# Changes to a minibinder against a bacterial cold-shock protein

Target, a bacterial cold-shock protein: MSQGTVKWFNPAKGYGFITPDEGGTDVFVHFSALDASLTRNGERNLAEGQRVEFQIISGQKGPQAEQVQLV

Starting binder: SNPLLDELIELLSELSEPADQIVHLLFEDGIEDDDDGDFDFYENMKAFADMMSAVESGSVTDEDIEKMMRTTRILIPKFRKRLAKLKEKKRRRQ

Predicted complex (target, then binder):
């Protein structure tokens, strides 16, 4: 599990980017990767500056976050 | 009022439309994004995100706005072309 800070996330669009503490490029996050505990008013979302724990999955599209949870 | 900023916001809204649809196709519909050599999804999405963040910060100069408008005008047709390709892939899957 990696830790990082939400760079930005748009709740209406359902995606954003996380800056990992370890460095490297920012990691894309889609709302479907958020743990259910991140649900507010029936929507899974994040806020800019929020501290999160996540897994980085590498794929054909590049790195993306999965299993995103609050720290 | 800043008419340059208003124009940039409209251009970013125009870019947002295909960008949001691409994300939906890739991450909700599960369409495979084949590399065709002229569209890097994560780099282009990051560029879009950085511009939106800069506008939201409220501290962009007219020079910054003009640069972002030029970048956005370049990205719009690239995003639209990629979106059309992904829509065709979805149609063929069905």
């Amino acid at each position: 599990m990696s830790q990082g800070t939400v760079k930005w996330f748009n709740p209406a669009k359902g995606y954003g980017f996380i800056t990992p503490d370890e460095g490297g490029t920012d990691v894309f996050v889609h709302f479907s990767a958020l743990d259910a505990s991140l649900t507010r008013n029936g929507e899974r979302n994040l806020a800019e500056g929020q501290r999160v724990e996540f897994q980085i999955i590498s794929g054909q599209k590049g790195p993306q976050a999965e299993q995103v949870q609050l720290v | 009022s800043n008419p340059l900023l208003d124009e940039l916001i409209e251009l970013l809204s125009e870019l947002s439309e295909p960008a949001d649809q691409i994300v939906h196709l890739l991450f909700e519909d599960g369409i495979e994004d084949d590399d065709d050599g002229d569209f890097d999804f994560y780099e282009n999405m990051k560029a879009f995100a950085d511009m939106m963040s800069a506008v939201e910060s409220g501290s962009v100069t007219d020079e910054d706005i003009e640069k972002m408008m030029r970048t956005t005008r370049i990205l719009i047709p690239k995003f639209r072309k990629r979106l059309a390709k992904l829509k065709e892939k979805k149609r063929r899957r069905q």

All structures and effects on binding described here were computed, not measured.

## S16Q+L26V+S53A

Taken together, S16Q+L26V+S53A appeared to favor binding in the model. In binder helix 2, S53 had made no stable contact, whereas A53 lay against target W8, as did binder F48. A methyl group plausibly suited the indole ring better than a hydroxyl, although no change was tested alone. In helix 1, Q16 gave up a hydrogen bond to target K13 and V26 lost contact with target K61, while binder D20 traded its salt bridge to target K13 for a hydrogen bond to target N10. This mutant became the running best.

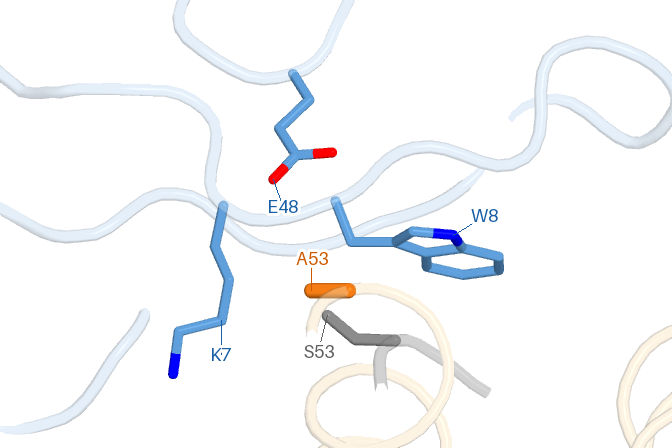
S53A beside target K7, W8 and E48, with the old side chain in gray, the new one in orange and target residues in blue. Each close-up shows one of several predicted models, with close polar atoms joined by dashes; the text goes by what most predictions agree on, which may be fewer bonds.

## E32D+A47T+A53Q

Edited by E32D+A47T+A53Q, the binder was predicted to bind much less strongly than the running best. Binder position 32 still only grazed target Q60, and position 47 stayed off the interface. The longer, polar Q53 met target K7 instead of W8, and binder F48 also left that tryptophan, suggesting a loss of nonpolar packing around the ring. The changes were discarded.

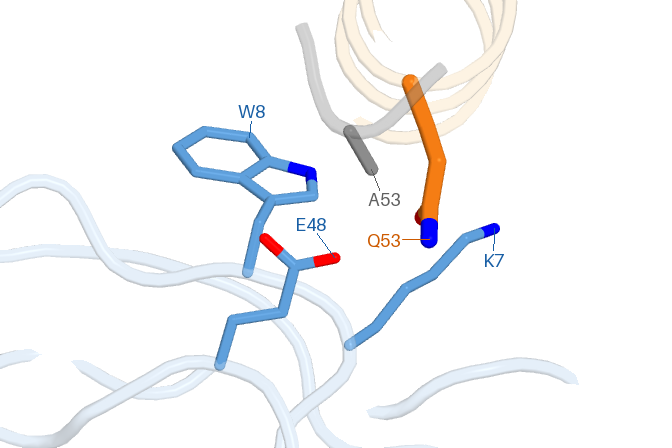
A53Q beside target K7, W8 and E48.

## F41D+D50N+E56H

The computed effect of F41D+D50N+E56H on binding was strongly unfavorable, and the mutant was dropped. It could not be placed reliably on the target, so only the old contacts offered clues. Binder F41 had rested on target F28 and K61, D50 had formed a salt bridge with target K7, and E56 had hydrogen-bonded to target W8. Putting a carboxylate in an aromatic contact and neutralizing the salt bridge could both have been costly.

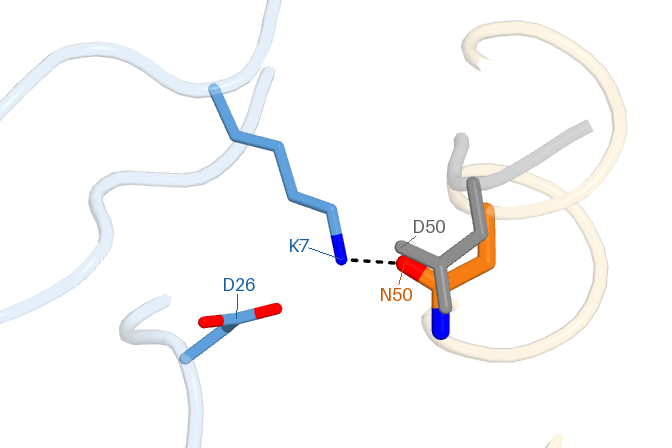
D50N beside target K7 and D26.

## H24E+D33V+E56S

Per the model, H24E+D33V+E56S probably enhanced recognition of the target. Binder E56 had hydrogen-bonded to target W8 but sat near the like-charged target E48. S56 hydrogen-bonded to that glutamate instead, which may have turned a repulsion into an attraction. In the binder loop, V33 stayed against target K61 without the former backbone hydrogen bond, and binder F27 gained contact with the same lysine. Binder position 24 remained off the interface. All three changes were carried into the new running best.

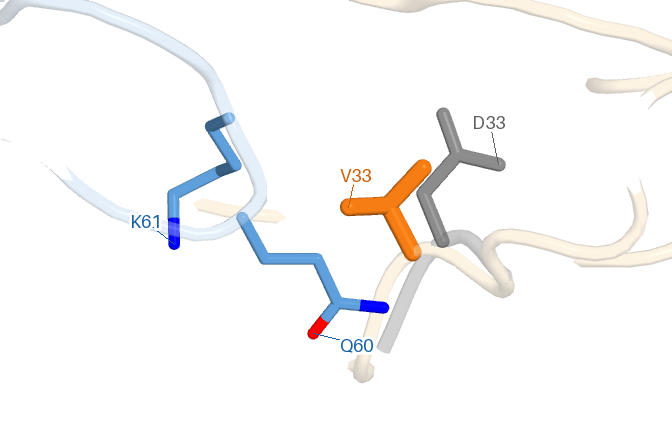
D33V beside target Q60 and K61.

## E28V+E32D+S59T

With E28V+E32D+S59T, the binder was predicted to grip the target about as well as the running best, which was retained. In helix 1, E28 had leaned on target F31, whereas V28 only brushed target H30, so the former contact seemed dispensable. Binder loop positions 32 and 59 had no persistent contact before or after.

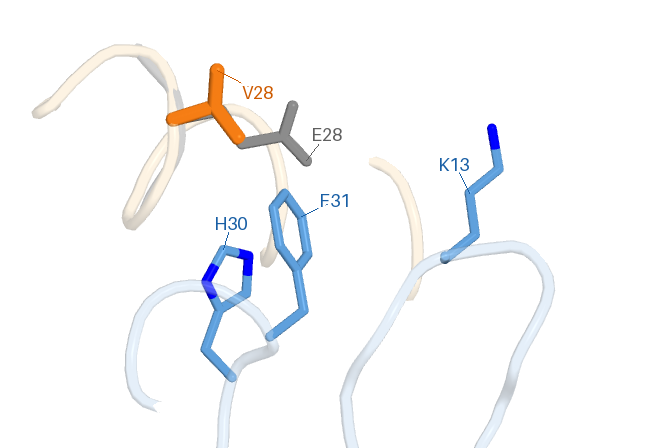
E28V beside target K13, H30 and F31.

## K46I+A49M+M52Y

Once K46I+A49M+M52Y was made, the expected grip was far looser than that of the running best, and no dependable bound structure emerged. Binder K46 had lain on target F17 while pairing with target D26, a salt bridge that isoleucine cannot make. Binder A49 had fitted against target W8 and F17, and M52 against target W8, so bulkier replacements may have crowded these rings. None of the changes was kept.

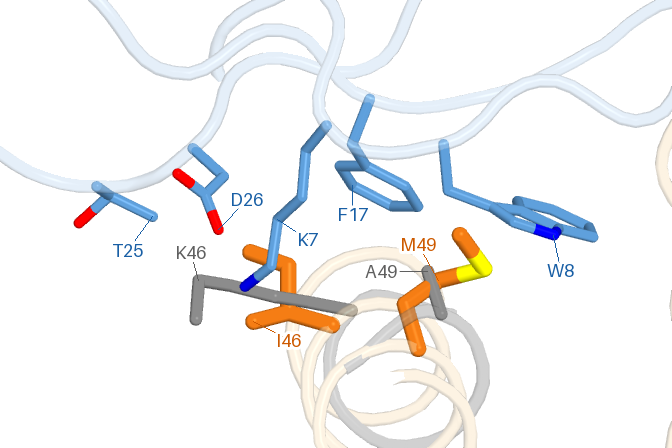
K46I+A49M beside target K7, W8, F17, T25 and D26.

## L4S+D34E+M69K

As a set, L4S+D34E+M69K appeared binding-neutral in the prediction. Binder positions 4 and 69, in helices 1 and 3, did not engage the target in either form. In the binder loop, E34 lost a glancing contact with target Q60 and V33 came away from target K61, at no evident net cost. The running best stood.

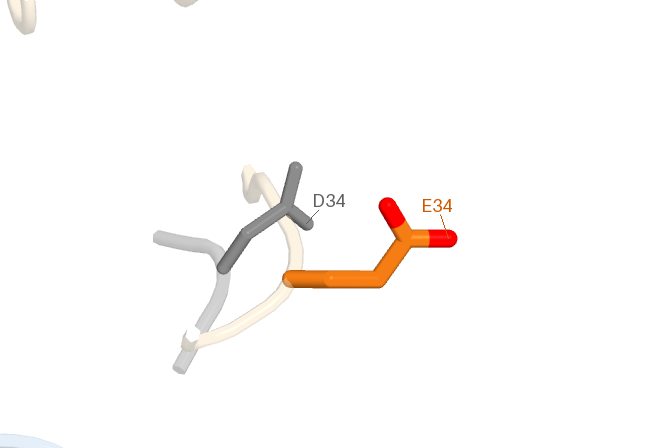
D34E, with no target residue near enough to be drawn.

## V33D+F48L+A53Q

When edited by V33D+F48L+A53Q, the binder was expected to bind much more weakly, and the mutant was set aside. Binder F48 had spanned target W8 and Y15, but L48 only skimmed the tyrosine. Binder Q53 again lay against target K7, and D33 still met target K61, although binder V26 and F27 lost that lysine. Poorer coverage of the target's aromatic rings was one plausible cause.

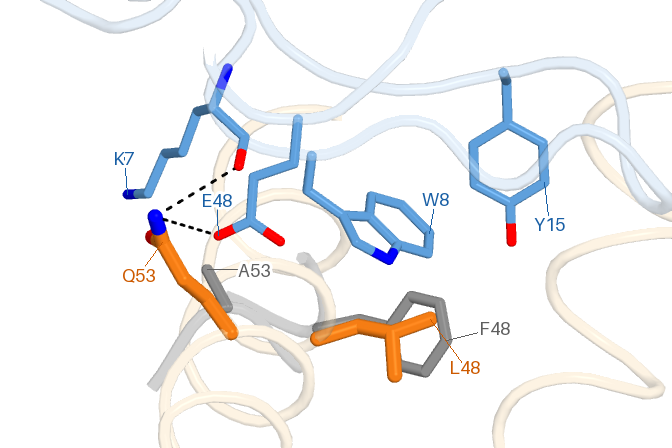
F48L+A53Q beside target K7, W8, Y15 and E48.

## Q16M+E28Y+F41M

For Q16M+E28Y+F41M, the modelled effect on binding was highly unfavorable, with no trustworthy placement of the binder. Binder Q16 had scarcely reached target N10, and the contact of E28 with target F31 had earlier seemed dispensable. Flexible methionine may have been a poor substitute for the F41 ring against target F28 and K61, but the new bulk at binder position 28 could also have interfered. The changes were not adopted.

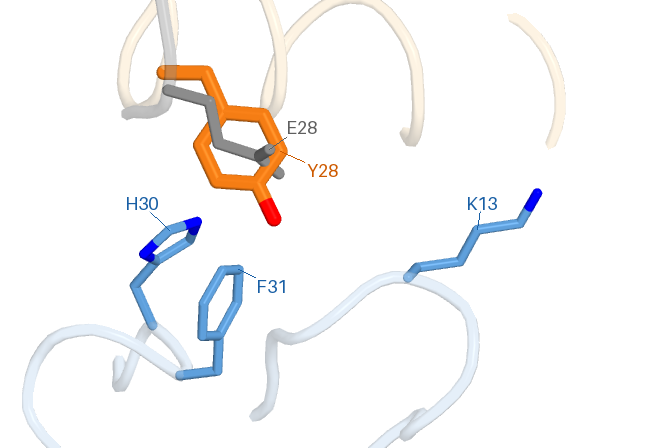
E28Y beside target K13, H30 and F31.

## F27D+E28R+D34E

According to the model, F27D+E28R+D34E probably impaired recognition severely, leaving the bound arrangement uncertain. Binder F27 had nestled among target F28, H30, K61 and Q64, a site that a short, charged aspartate would be unlikely to fill. D34E had already appeared in a neutral mutant, which pointed toward F27D or the adjacent charge reversal without separating the two. The running best was unchanged.

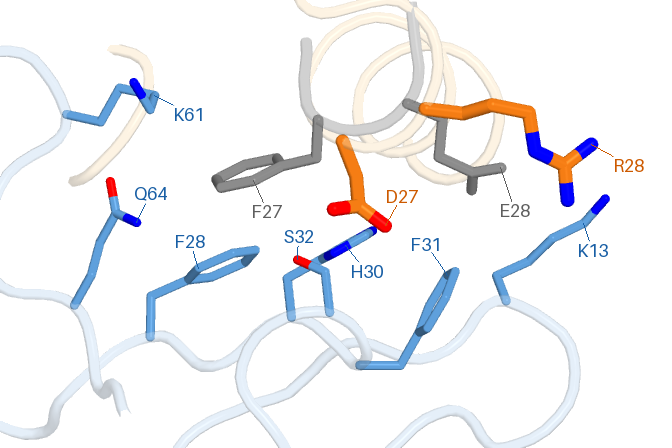
F27D+E28R, laid onto the earlier design's pose, beside target K13, F28, H30, F31, S32, K61 and Q64.

## V33Q+Y42W+M52L

With V33Q+Y42W+M52L, the predicted grip was much worse, and the mutant was rejected. Binder Y42 had contacted target F17, D26, G62 and P63 and hydrogen-bonded to the backbone of target D26. W42 instead lay against target F28, K61 and G62, bonding to the lysine's backbone. The larger ring may have unsettled its neighbors, since binder F41, K46 and F48 each lost an aromatic partner. Binder Q33 left target K61, while L52 stayed on target W8.

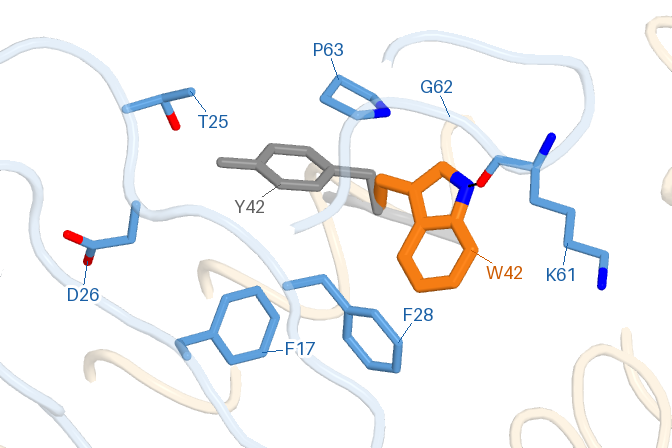
Y42W beside target F17, T25, D26, F28, K61, G62 and P63.

## Y42F+F48L+A49L

After Y42F+F48L+A49L, the binder was computed to hold the target far more loosely than the running best did. Lacking a hydroxyl, binder F42 made no hydrogen bond to the target D26 backbone and sat against target F28, K61, G62 and Q64. Binder L48 lost target W8 and Y15, while L49 touched both, along with target F17. That added bulk may have displaced helix 1, where D20 lost its packing against target Y15, and V23 against target F28. The changes were dropped.

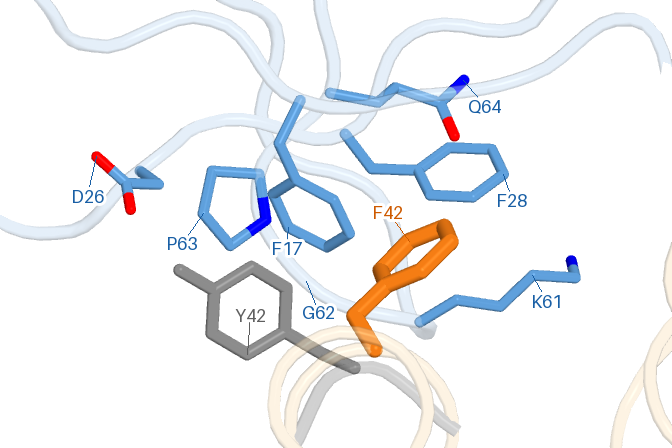
Y42F beside target F17, D26, F28, K61, G62, P63 and Q64.

## K46H+M52R+A53P

In combination, K46H+M52R+A53P appeared to disfavor binding strongly in the model and was not retained. Binder H46 touched target T25 and D26 but lacked the lysine's salt bridge and its contact with target F17. Binder R52 remained on target W8, and P53 met target K7 and W8. Proline cannot donate a backbone hydrogen bond, so strain in helix 2 may have compounded the lost charge pair.

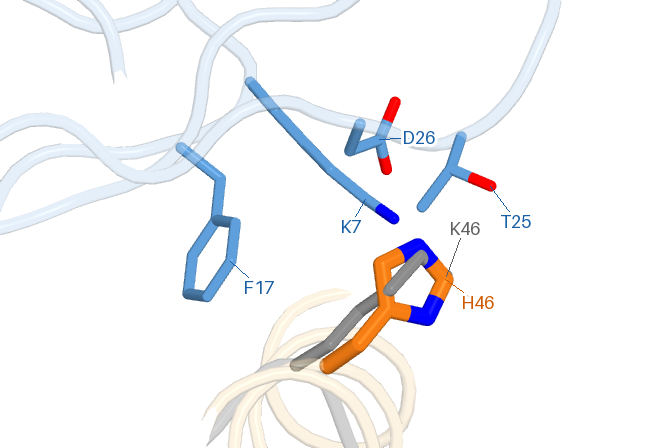
K46H beside target K7, F17, T25 and D26.

## E28G+F41Y+A53S

Carrying E28G+F41Y+A53S, the binder was predicted to bind far less strongly. Binder S53 gained a hydrogen bond to the target K7 backbone, but G28 lost target F31, and Y41 kept target K61 while losing target F28. The missing ring-to-ring contact may have mattered, as may the low helix propensity of glycine. The running best was kept.

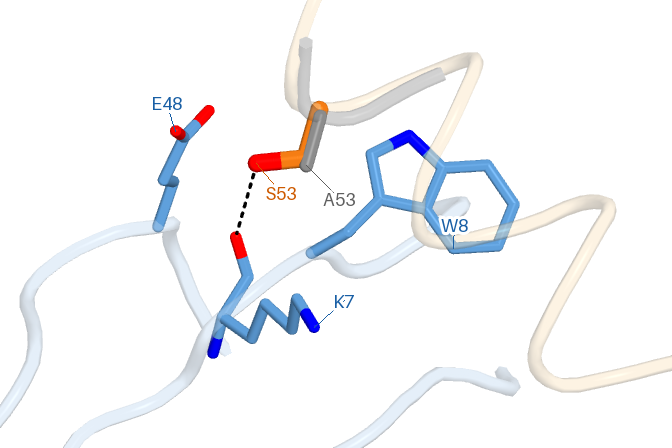
A53S beside target K7, W8 and E48.

## F27R+K46R+D50N

The predicted effect of F27R+K46R+D50N on binding was markedly unfavorable, and no reliable complex was obtained. F27R put a charge where the binder's ring had lain among target F28, H30, K61 and Q64, and D50N removed the charge that had paired with target K7. K46R preserved its charge but altered the shape presented to target F17 and D26. Any of these could have contributed, and none was carried forward.

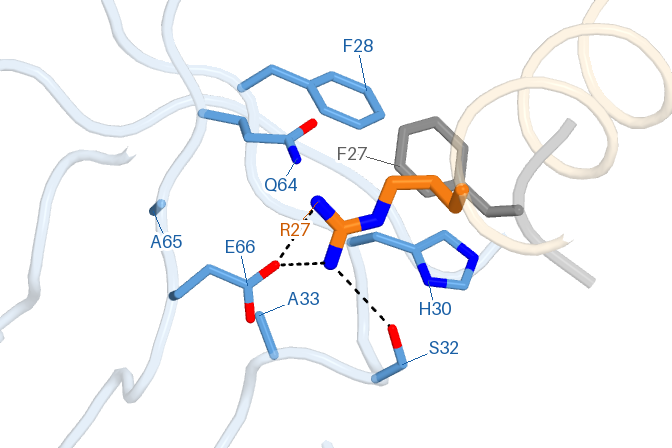
F27R beside target F28, H30, S32, A33, Q64, A65 and E66.

## V33H+K46N+A53L

In the model, V33H+K46N+A53L probably weakened recognition greatly, and the mutant was discarded. Binder N46 still touched target F17 and D26 and hydrogen-bonded to target K7 and D26, but these bonds may not have replaced the salt bridge. Binder H33 stayed on target K61, and L53 only grazed target K7 and E48. Nearby, binder F41 lost target F28, and Y42 lost both target F17 and its bond to the target D26 backbone.

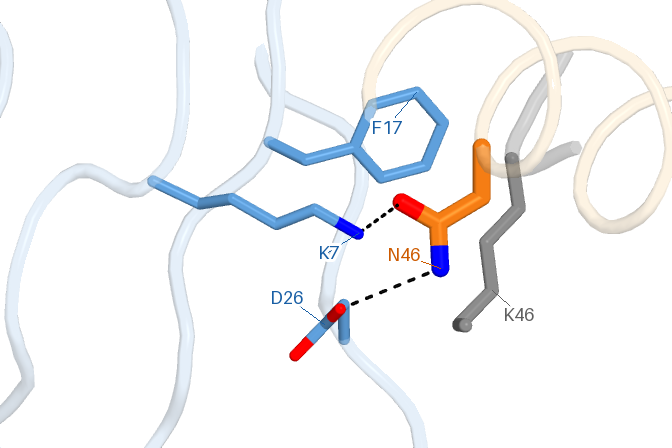
K46N beside target K7, F17 and D26.

## D35F+K46A+D50A

With D35F+K46A+D50A, the modelled grip on the target was far worse. Binder A46 kept contact with target F17 and A50 just reached target K7, but the salt bridges to target D26 and K7 were both gone. New packing of binder loop residue F35 against target Q60 apparently did not compensate. The changes were not kept.

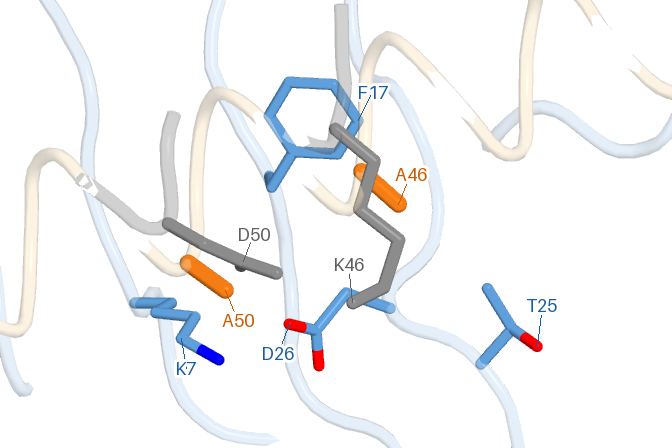
K46A+D50A beside target K7, F17, T25 and D26.

## Final design: S16Q+H24E+L26V+D33V+S53A+E56S

The best design overall combined S16Q+L26V+S53A with H24E+D33V+E56S. It was predicted to bind far better than the starting binder, and its interface was modelled with confidence.

Final binder: SNPLLDELIELLSELQEPADQIVELVFEDGIEVDDDGDFDFYENMKAFADMMAAVSSGSVTDEDIEKMMRTTRILIPKFRKRLAKLKEKKRRRQ

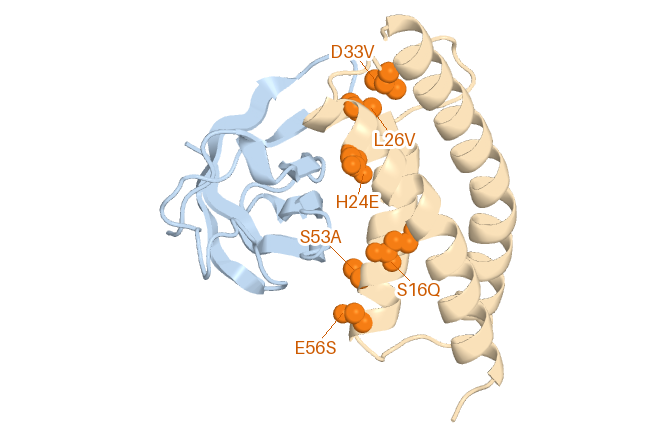
The final complex, with the target in pale blue, the binder in pale orange and side chains that differ from the start as orange spheres.

## What the predictions favored

Because changes were always made in groups, preferences at single positions remained inferences. The predictions chiefly favored nonpolar coverage of the aromatic residues on the target's strands: W8, Y15, F17, F28 and H30. The binder supplied it with phenylalanines at 27, 41 and 48, supported by V23, M45 and M52, and with small alanines at 49 and 53 near target W8. Tyrosine seemed to suit binder position 42, combining packing with a hydrogen bond to the target D26 backbone.

Around this patch, the predictions favored complementary polar groups: binder K46 opposite target D26, binder D50 opposite target K7, and a neutral hydrogen-bonding residue at 56 near target E48. Binder D20 added hydrogen bonds to target N10 and Y15, and V26 and V33 lay against target K61 in the final model.

Changes at binder positions 4, 32, 34, 59 and 69, and valine at 28, were tolerated in mutants that brought no predicted gain. The predictions argued against replacing the binder's interface aromatics, even conservatively, enlarging its alanines at 49 and 53, or giving up the salt bridges at 46 and 50.